The target was a sporulation protein from Butyrivibrio, or possibly one domain of it: MKEFSPIITIHGNKELYIENFKKIYELRNELVKIMTDESIVNIKGNNLYVEYMNDSDIKIIGNLSEVKLSEV

The starting antibody Fv, its heavy (H:) and light (L:) chains each numbered sequentially, was: VH: EVQLVESGGGLVQPGRSLRLSCTTSGFTFSDSLMSWFRQAPGKGLEWVGFIFNKGLRYTAEYAAFVKGRFTISRDDSRSIAYLQMTSLKPEDTAVYYCSRADESIFSFEYWGQGTLVTVSS VL: DILMTQTPLSLSVTPGQPASISCKSSQSLLLARGIADLYWYLQKPGQSPQLLIYELSNRASGVPERFSGSGSGTDFTLKIRRVEAEDVGVYYCMQGKKAPLTFGQGTKVEIK

The two are predicted to dock like this:
Amino acid sequence: MKEFSPIITIHGNKELYIENFKKIYELRNELVKIMTDESIVNIKGNNLYVEYMNDSDIKIIGNLSEVKLSEV
Amino acid sequence: EVQLVESGGGLVQPGRSLRLSCTTSGFTFSDSLMSWFRQAPGKGLEWVGFIFNKGLRYTAEYAAFVKGRFTISRDDSRSIAYLQMTSLKPEDTAVYYCSRADESIFSFEYWGQGTLVTVSS
Amino acid sequence: DILMTQTPLSLSVTPGQPASISCKSSQSLLLARGIADLYWYLQKPGQSPQLLIYELSNRASGVPERFSGSGSGTDFTLKIRRVEAEDVGVYYCMQGKKAPLTFGQGTKVEIK
């Protein structure tokens, strides 16, 4: 067992956590794209920032308006 | 239409400092991760470091050989990236390139022409 | 650090013949099924590097179809189906999985 499924947690419309992410594809004030081994997590909003990240986990904060999963 | 132009290279004595600039146009600089690479004469490519955009609070990462001697910064209002080099050594002699990613965070599709830094004792 | 090892370091090719360059990483570069954080660059004589392949097998914009990338998590190949005179230069693989970003030593391709 080498990989765990990504876990996406959203708190209200202000915070989004991804456990077991792979890569940041895009990180703009209004658009964040995070790759996981199962999907790309597309996050739209405004004032989007990474609050923290480590090798496997990332937390996005700001005003979230849309979260969409698309194919890698 | 995407352009990156490095400047500030030249001949410098060991132990001195030099600041390189990467002047850009034709893309949204403030959204981009910017990276510096170098190539010693007759040698291969080597990564120097990169700087994230505002979304990661402009944090930077560096190759081990930098050892605190180089600092990458950026001015989003002027679309310029910088490489501040201090305590220069002869082994820092190289052509220095700036580059920006396109399709993914490390797909460095656009490169400047390079600027030569010669550190001569 | 992830070590990138290229073979061969030099390659002479008759025009119109295929060429193949190998790159091996000391750690897996796998991101997802069929996707690895591996890149190929070409530096033509006197020029800046240009991106050929990103994330294992995706051709960068404007890169001819004769170039293809493939591989596993640690073993990678760049193929040129039919080498042309404009393909001469030094080819580098690069990994983006973990900083520091690292390159192979380069493979010089010449026409014989």

Every structure and outcome here was computed by a predictive model, and none was measured at the bench.

The first step made the replacements H:Asn53Asp, H:Phe106Tyr and L:Glu55Thr, and the predicted hold on the target was far looser. In the baseline, the best design so far, H:Asn53 in CDR-H2 hydrogen-bonded to the backbone of target Leu27, and H:Phe106 in CDR-H3 grazed target Lys23. L:Glu55 in CDR-L2 formed a salt bridge with that lysine and both packed against and hydrogen-bonded to target Tyr25. The variant had no reliable pose, but aspartate lacks the amide donor and threonine the charge, so either could have mattered.

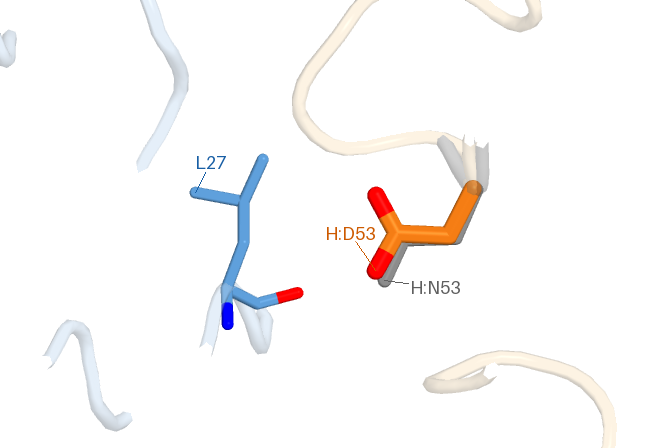
H:Asn53Asp is overlaid on the baseline pose near target Leu27, with the old side chain gray, the new one orange and the target blue. Each close-up shows one of several predicted models, with close polar atoms joined by dashes; the discussion ignores those that don't recur across predictions.

Between the baseline and the H:Gly55Phe, L:Tyr39Ile variant, neither was clearly the better predicted binder, so the baseline stayed. In CDR-H2, the phenylalanine kept the glycine's main-chain hydrogen bond with target Val50 and added packing against target Leu27, Arg28, Asn29 and Tyr49. In CDR-L1, the isoleucine gave up the tyrosine's hydrogen bond to target Lys23. Other packing on that lysine also went, and L:Lys97 came near the like-charged target Lys22. Gains and losses may have cancelled.

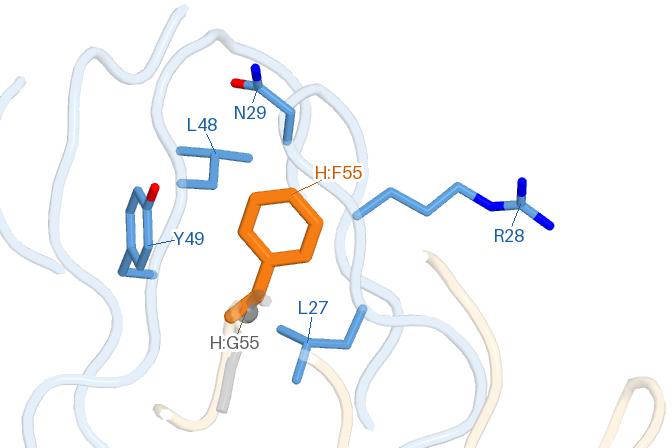
H:Gly55Phe is shown with target Leu27, Arg28, Asn29, Leu48 and Tyr49.

In the H:Asp31Glu, H:Ser104Phe mutant, predicted binding was about the same, and neither replacement was kept. The glutamate in CDR-H1 preserved the salt bridge to target Arg28 but lay close to target Glu30, a like charge. In CDR-H3, the phenylalanine traded the serine's contact with target Tyr25 for Ile24 and Leu27, while H:Ile105 moved from target Ile24 to Tyr25. The neighbours had largely swapped partners.

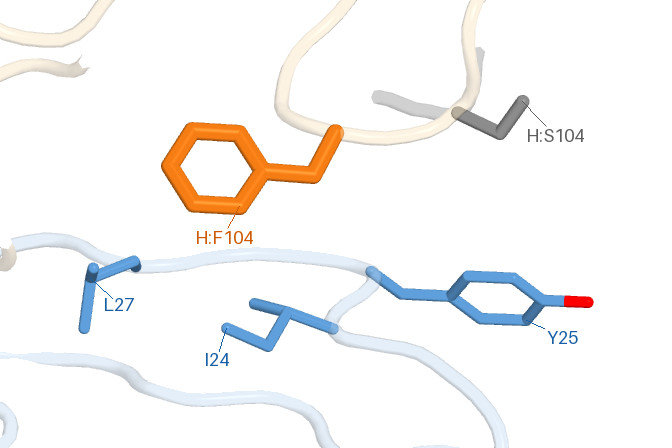
H:Ser104Phe is shown with target Ile24, Tyr25 and Leu27, the old binder overlaid on the new pose.

The expected effect of H:Asp31Val, L:Ile35Leu and L:Glu55Tyr on affinity was strongly detrimental. The model could no longer place the antibody with confidence. The replacements removed the carboxylates paired with target Arg28 and Lys23, and reshaped a CDR-L1 side chain that had rested on target Met35 and Val72. Losing two salt bridges was a plausible cause, though not an isolated one.

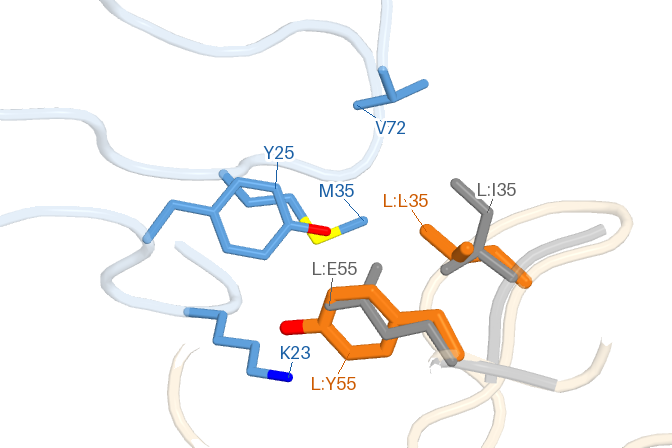
L:Glu55Tyr and L:Ile35Leu are overlaid on the baseline pose near target Lys23, Tyr25, Met35 and Val72.

The next step examined H:Arg57Leu, H:Phe106Tyr and L:Leu31Ala, and predicted binding was greatly diminished. H:Arg57 in CDR-H2 had only brushed target Tyr49 and Val50, whereas L:Leu31 in CDR-L1 had lain against target Met35, which alanine would struggle to reach. No dependable pose emerged. H:Phe106Tyr had now appeared in two such variants, though never alone.

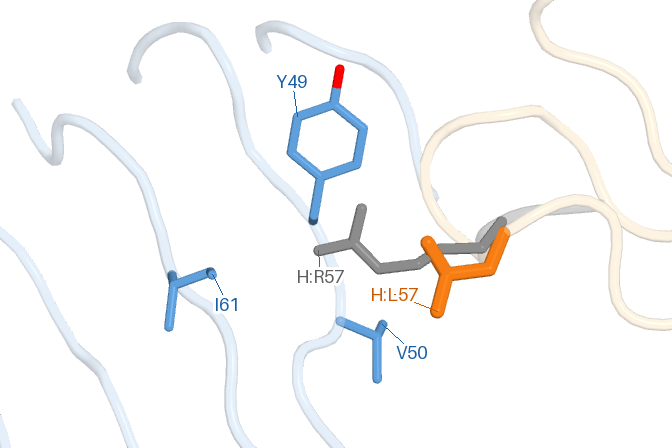
H:Arg57Leu is overlaid on the baseline pose near target Tyr49, Val50 and Ile61.

The outcome of H:Arg57Gln with H:Glu103His was a predicted improvement, and this became the baseline. Where the arginine had made glancing contact, the glutamine hydrogen-bonded to the backbone of target Val50. An amide suits the exposed backbone of a strand, which probably helped. In CDR-H3, the histidine lightly touched target Tyr25, where the glutamate had no steady partner, while H:Ile105 lost its packing on target Lys23. The credit could not be divided between the two replacements.

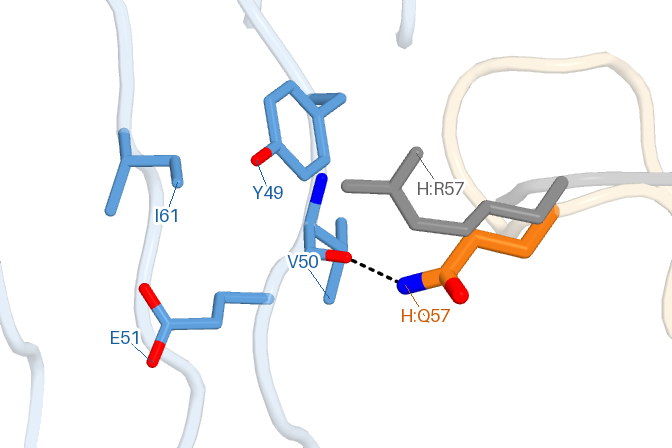
H:Arg57Gln is shown with target Tyr49, Val50, Glu51 and Ile61.

With H:Asn53Ile and L:Ile35Leu, the modelled grip was much looser. The binding mode became uncertain. An isoleucine side chain could not replace the asparagine's hydrogen bond to the target Leu27 backbone. The leucine, though just as hydrophobic as the residue it replaced, branches differently and may have fitted target Met35 and Val72 less well.

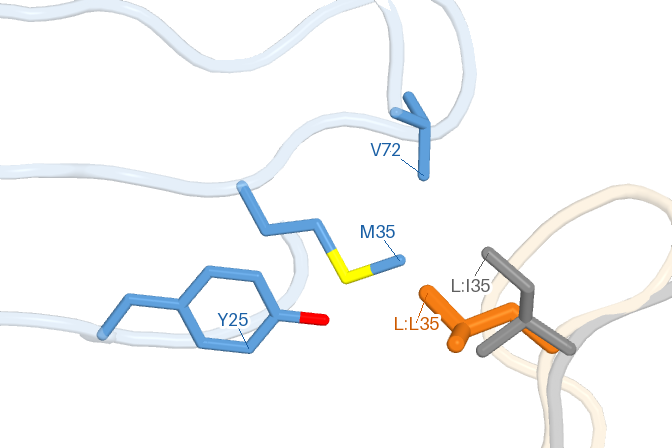
L:Ile35Leu is overlaid on the baseline pose near target Tyr25, Met35 and Val72.

Of the baseline and the H:Asn53Gln, H:Gln57Tyr, L:Asp37Lys variant, the better predicted binder was by far the baseline. The variant found no convincing pose. Both amides that bonded to the target backbone had been altered, one lengthened and one exchanged for a ring. L:Asp37 in CDR-L1 had formed a salt bridge with target Lys23, so a lysine there would be expected to turn attraction into repulsion.

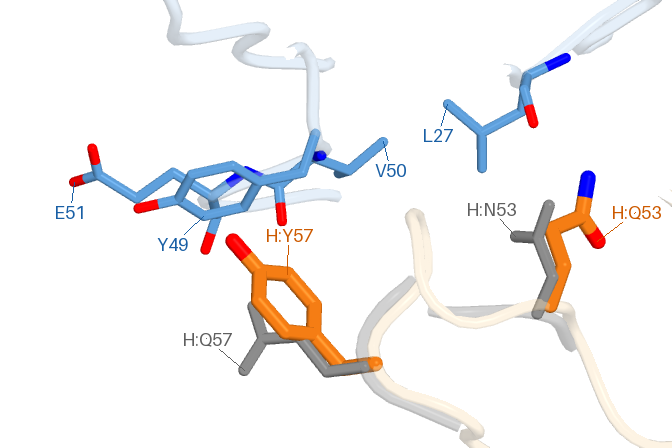
H:Gln57Tyr and H:Asn53Gln are overlaid on the baseline pose near target Leu27, Tyr49, Val50 and Glu51.

In the H:Leu56Met, H:Gln57Val, L:Ala32Lys mutant, computed binding fell sharply. H:Leu56 in CDR-H2 had sat on a hydrophobic patch of target Leu27, Val50 and Met53, and L:Ala32 in CDR-L1 against target Asp37. Valine could not supply the glutamine's side-chain hydrogen bond, and any attraction between the new lysine and that aspartate was not enough. With the pose unresolved, the cause remained open.

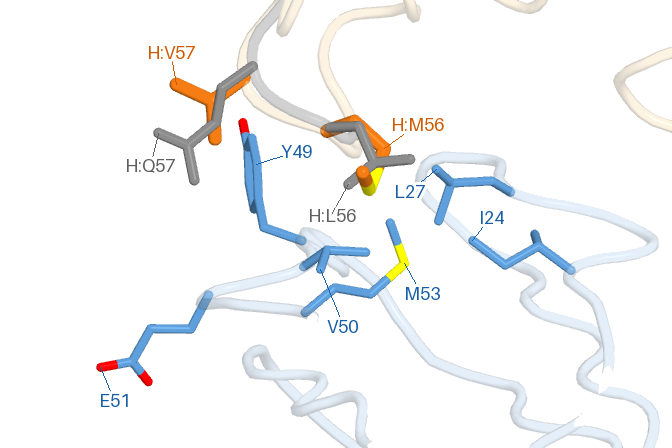
H:Leu56Met and H:Gln57Val are shown with target Ile24, Leu27, Tyr49, Val50, Glu51 and Met53.

For predicted affinity, H:Leu56Asp, H:Ile105Leu and L:Leu31Phe were highly detrimental. There was no trustworthy pose to inspect. The aspartate would have put a charge on the hydrophobic patch beneath H:Leu56, where shedding its water would be costly. The other replacements reshaped the side chains that met target Ile24 and Met35, and may have contributed.

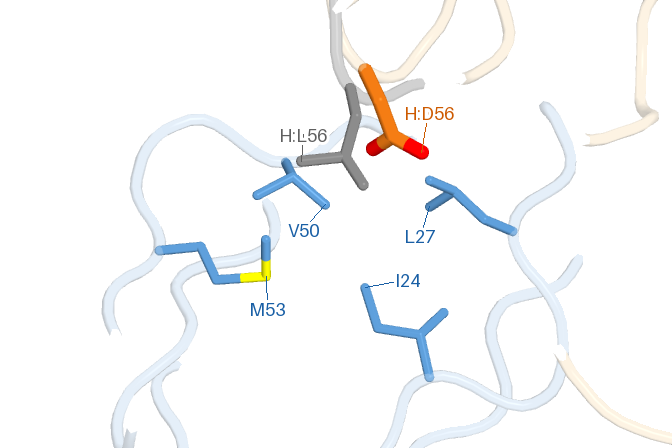
H:Leu56Asp is overlaid on the baseline pose near target Ile24, Leu27, Val50 and Met53.

When H:Phe52Tyr and H:Ile105Phe were examined, predicted binding was enhanced, and both were carried forward. The isoleucine in CDR-H3 had packed against target Ile24, while the phenylalanine covered both Ile24 and Leu27. In CDR-H2, the tyrosine just reached target Met53 from a position that had made no steady contact. Broader hydrophobic coverage was the likely benefit, although neither replacement was tested alone.

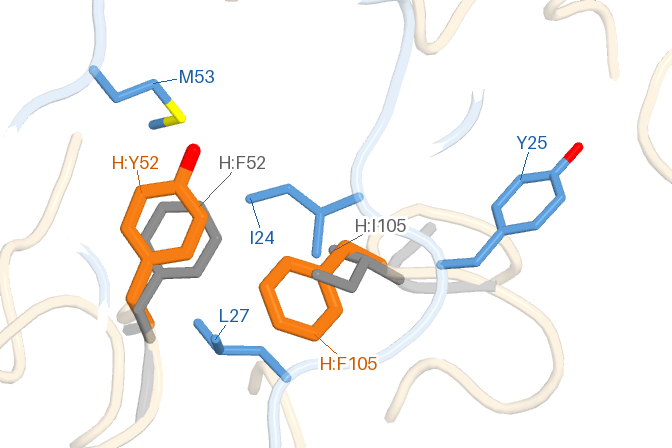
H:Ile105Phe and H:Phe52Tyr are shown with target Ile24, Tyr25, Leu27 and Met53.

The outcome of H:Phe106Trp with L:Tyr39Phe was a loss in predicted engagement. The tryptophan packed against target Lys23 more fully than the phenylalanine had, but removing the hydroxyl of L:Tyr39 reduced a hydrogen bond with that lysine to a light touch. Packing was perhaps a poor substitute for a polar partner. The earlier variant carrying L:Tyr39Ile had broken even, but possibly only because it gained contacts in CDR-H2.

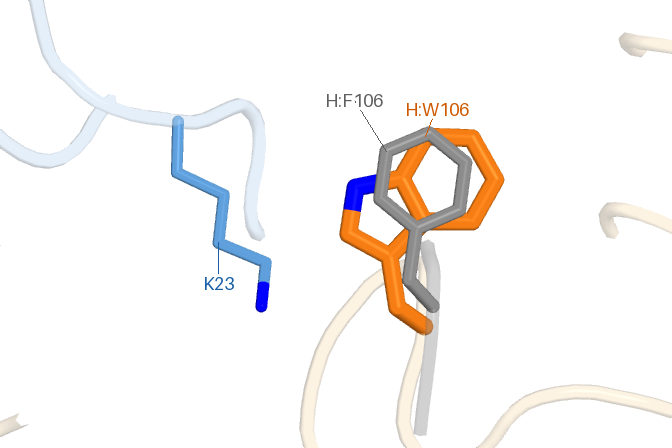
H:Phe106Trp is shown with target Lys23.

The replacements H:Asp31Asn, H:Phe106Leu and L:Asp37Ser left the predicted hold far looser. The model settled on no clear pose. H:Asp31 had packed against target Arg28 in this baseline, and the other two residues had both met target Lys23. Serine could not keep the salt bridge to that lysine, which seemed the most direct chemical loss.

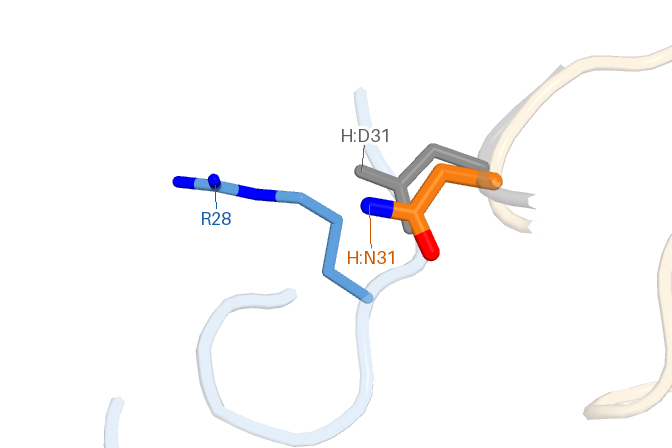
H:Asp31Asn is overlaid on the baseline pose near target Arg28.

Set against the H:Asp31Asn, H:Asn53Thr variant, the baseline was the better predicted binder. H:Asn31 still packed against target Arg28, but H:Thr53 merely skimmed target Leu27, without the hydrogen bond to its backbone. That pointed to the lost bond, although the missing negative charge beside the arginine could also have counted.

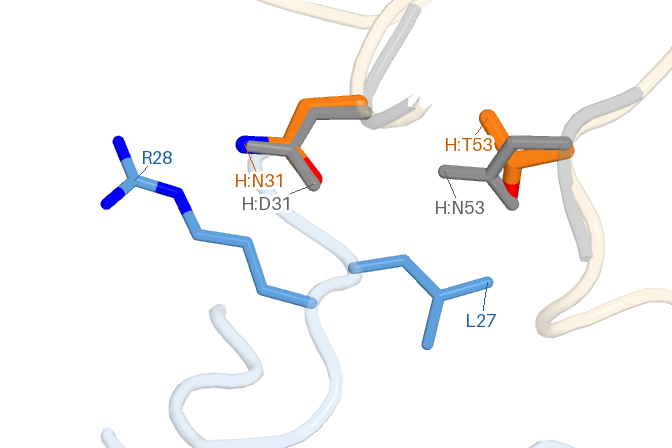
H:Asp31Asn and H:Asn53Thr are shown with target Leu27 and Arg28.

In the L:Leu30Val, L:Asp37Leu, L:Gly96Leu mutant, modelled binding was greatly diminished. L:Leu37 hardly met target Lys23, and the salt bridge was gone. L:Tyr39 also lost its hydrogen bond to the lysine, and L:Glu55 its bond and packing with target Tyr25, suggesting that these polar contacts depended on one another. L:Val30 lost a faint contact with target Lys22, against which L:Leu31 now packed. Position 96 in CDR-L3 made no steady contact before or after.

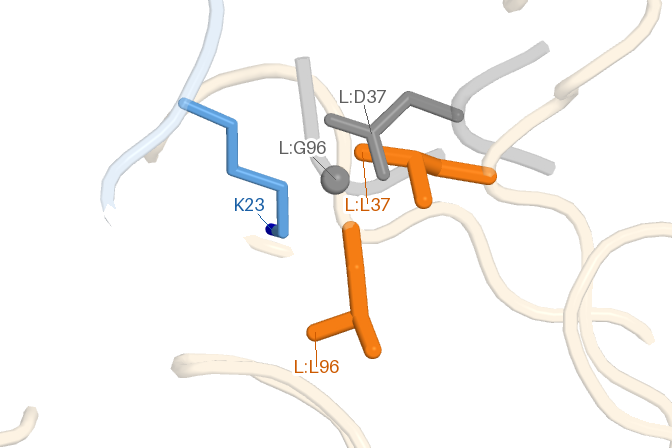
L:Asp37Leu and L:Gly96Leu are shown with target Lys23.

The expected effect of H:Gly55Leu, H:Ser104Val and H:Ser107Ala on affinity was beneficial, and the variant became the baseline. The leucine kept the main-chain bond with target Val50 and packed against target Leu27, Arg28, Asn29, Leu48 and Tyr49, apparently filling space that glycine had left empty. The valine lay on target Tyr25 as the serine had, and position 107 stayed out of steady contact. Nearby, H:His103 gained a hydrogen bond to target Glu26, and H:Phe105 a backbone hydrogen bond with target Lys23, so the benefit may have come from both loops.

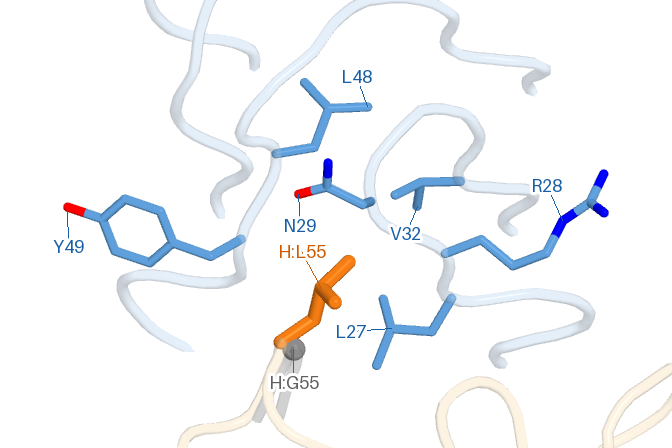
H:Gly55Leu is shown with target Leu27, Arg28, Asn29, Val32, Leu48 and Tyr49.

Another step examined H:Leu55Ala with H:Gln57Arg, and predicted binding dropped steeply. The alanine kept the main-chain bond but packed only against target Leu27. The arginine brushed target Val50 and Glu51 without the glutamine's hydrogen bond. H:Lys54 picked up target Tyr49, but H:Tyr52 lost target Met53 and H:His103 its bond to target Glu26. This supported the value of the leucine and glutamine as a pair.

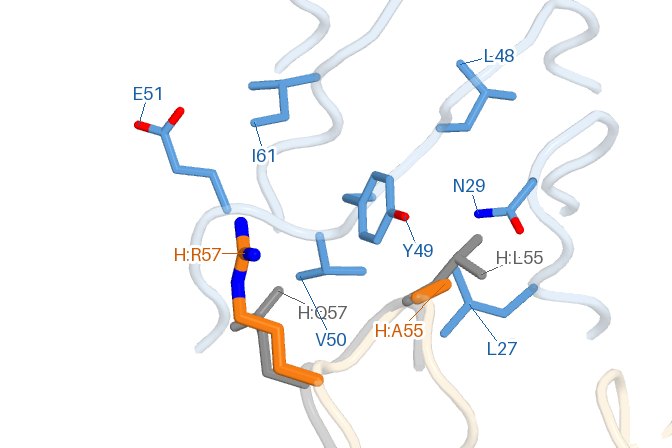
H:Leu55Ala and H:Gln57Arg are shown with target Leu27, Asn29, Leu48, Tyr49, Val50, Glu51 and Ile61.

The best design overall carried H:Phe52Tyr, H:Gly55Leu, H:Arg57Gln, H:Glu103His, H:Ser104Val, H:Ile105Phe and H:Ser107Ala, with the light chain unchanged. It had a confidently modelled interface and was predicted to bind far better than the start: VH: EVQLVESGGGLVQPGRSLRLSCTTSGFTFSDSLMSWFRQAPGKGLEWVGFIYNKLLQYTAEYAAFVKGRFTISRDDSRSIAYLQMTSLKPEDTAVYYCSRADHVFFAFEYWGQGTLVTVSS VL: DILMTQTPLSLSVTPGQPASISCKSSQSLLLARGIADLYWYLQKPGQSPQLLIYELSNRASGVPERFSGSGSGTDFTLKIRRVEAEDVGVYYCMQGKKAPLTFGQGTKVEIK

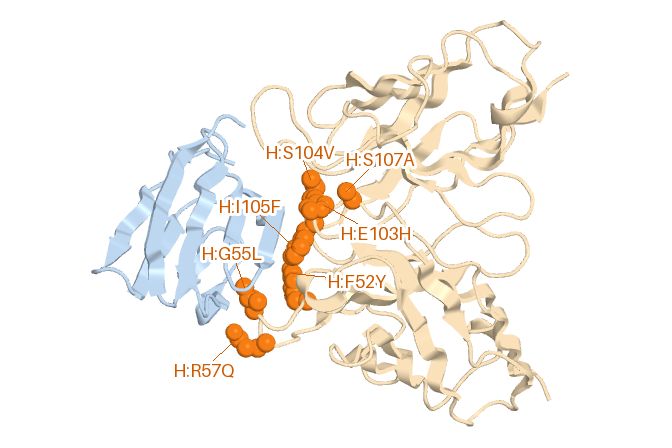
The final complex is shown with the target pale blue, the binder pale orange and the side chains that differ from the start as orange spheres.

The predictions favored a heavy chain that covered the hydrophobic surface of the target's strands. H:Leu55 filled the space between target Leu27 and Tyr49, H:Leu56 lay on Leu27, Val50 and Met53, and H:Phe105 spanned Ile24 and Leu27. Around these, they favored hydrogen bonds to the target backbone from the amides of H:Asn53 and H:Gln57 and the main chain of H:Leu55, with H:His103 reaching target Glu26 and H:Asp31 beside target Arg28.

On the light chain, they favored keeping the carboxylates of L:Asp37 and L:Glu55 and the hydroxyl of L:Tyr39 around target Lys23, and the aliphatic L:Leu31 and L:Ile35 on target Met35. They disfavored variants that stripped an acidic partner from that lysine, replaced H:Asn53, put a charge at H:56, or shrank H:Leu55 while giving up H:Gln57. Since every step combined replacements, these preferences were firmer for groups of residues than for any single one.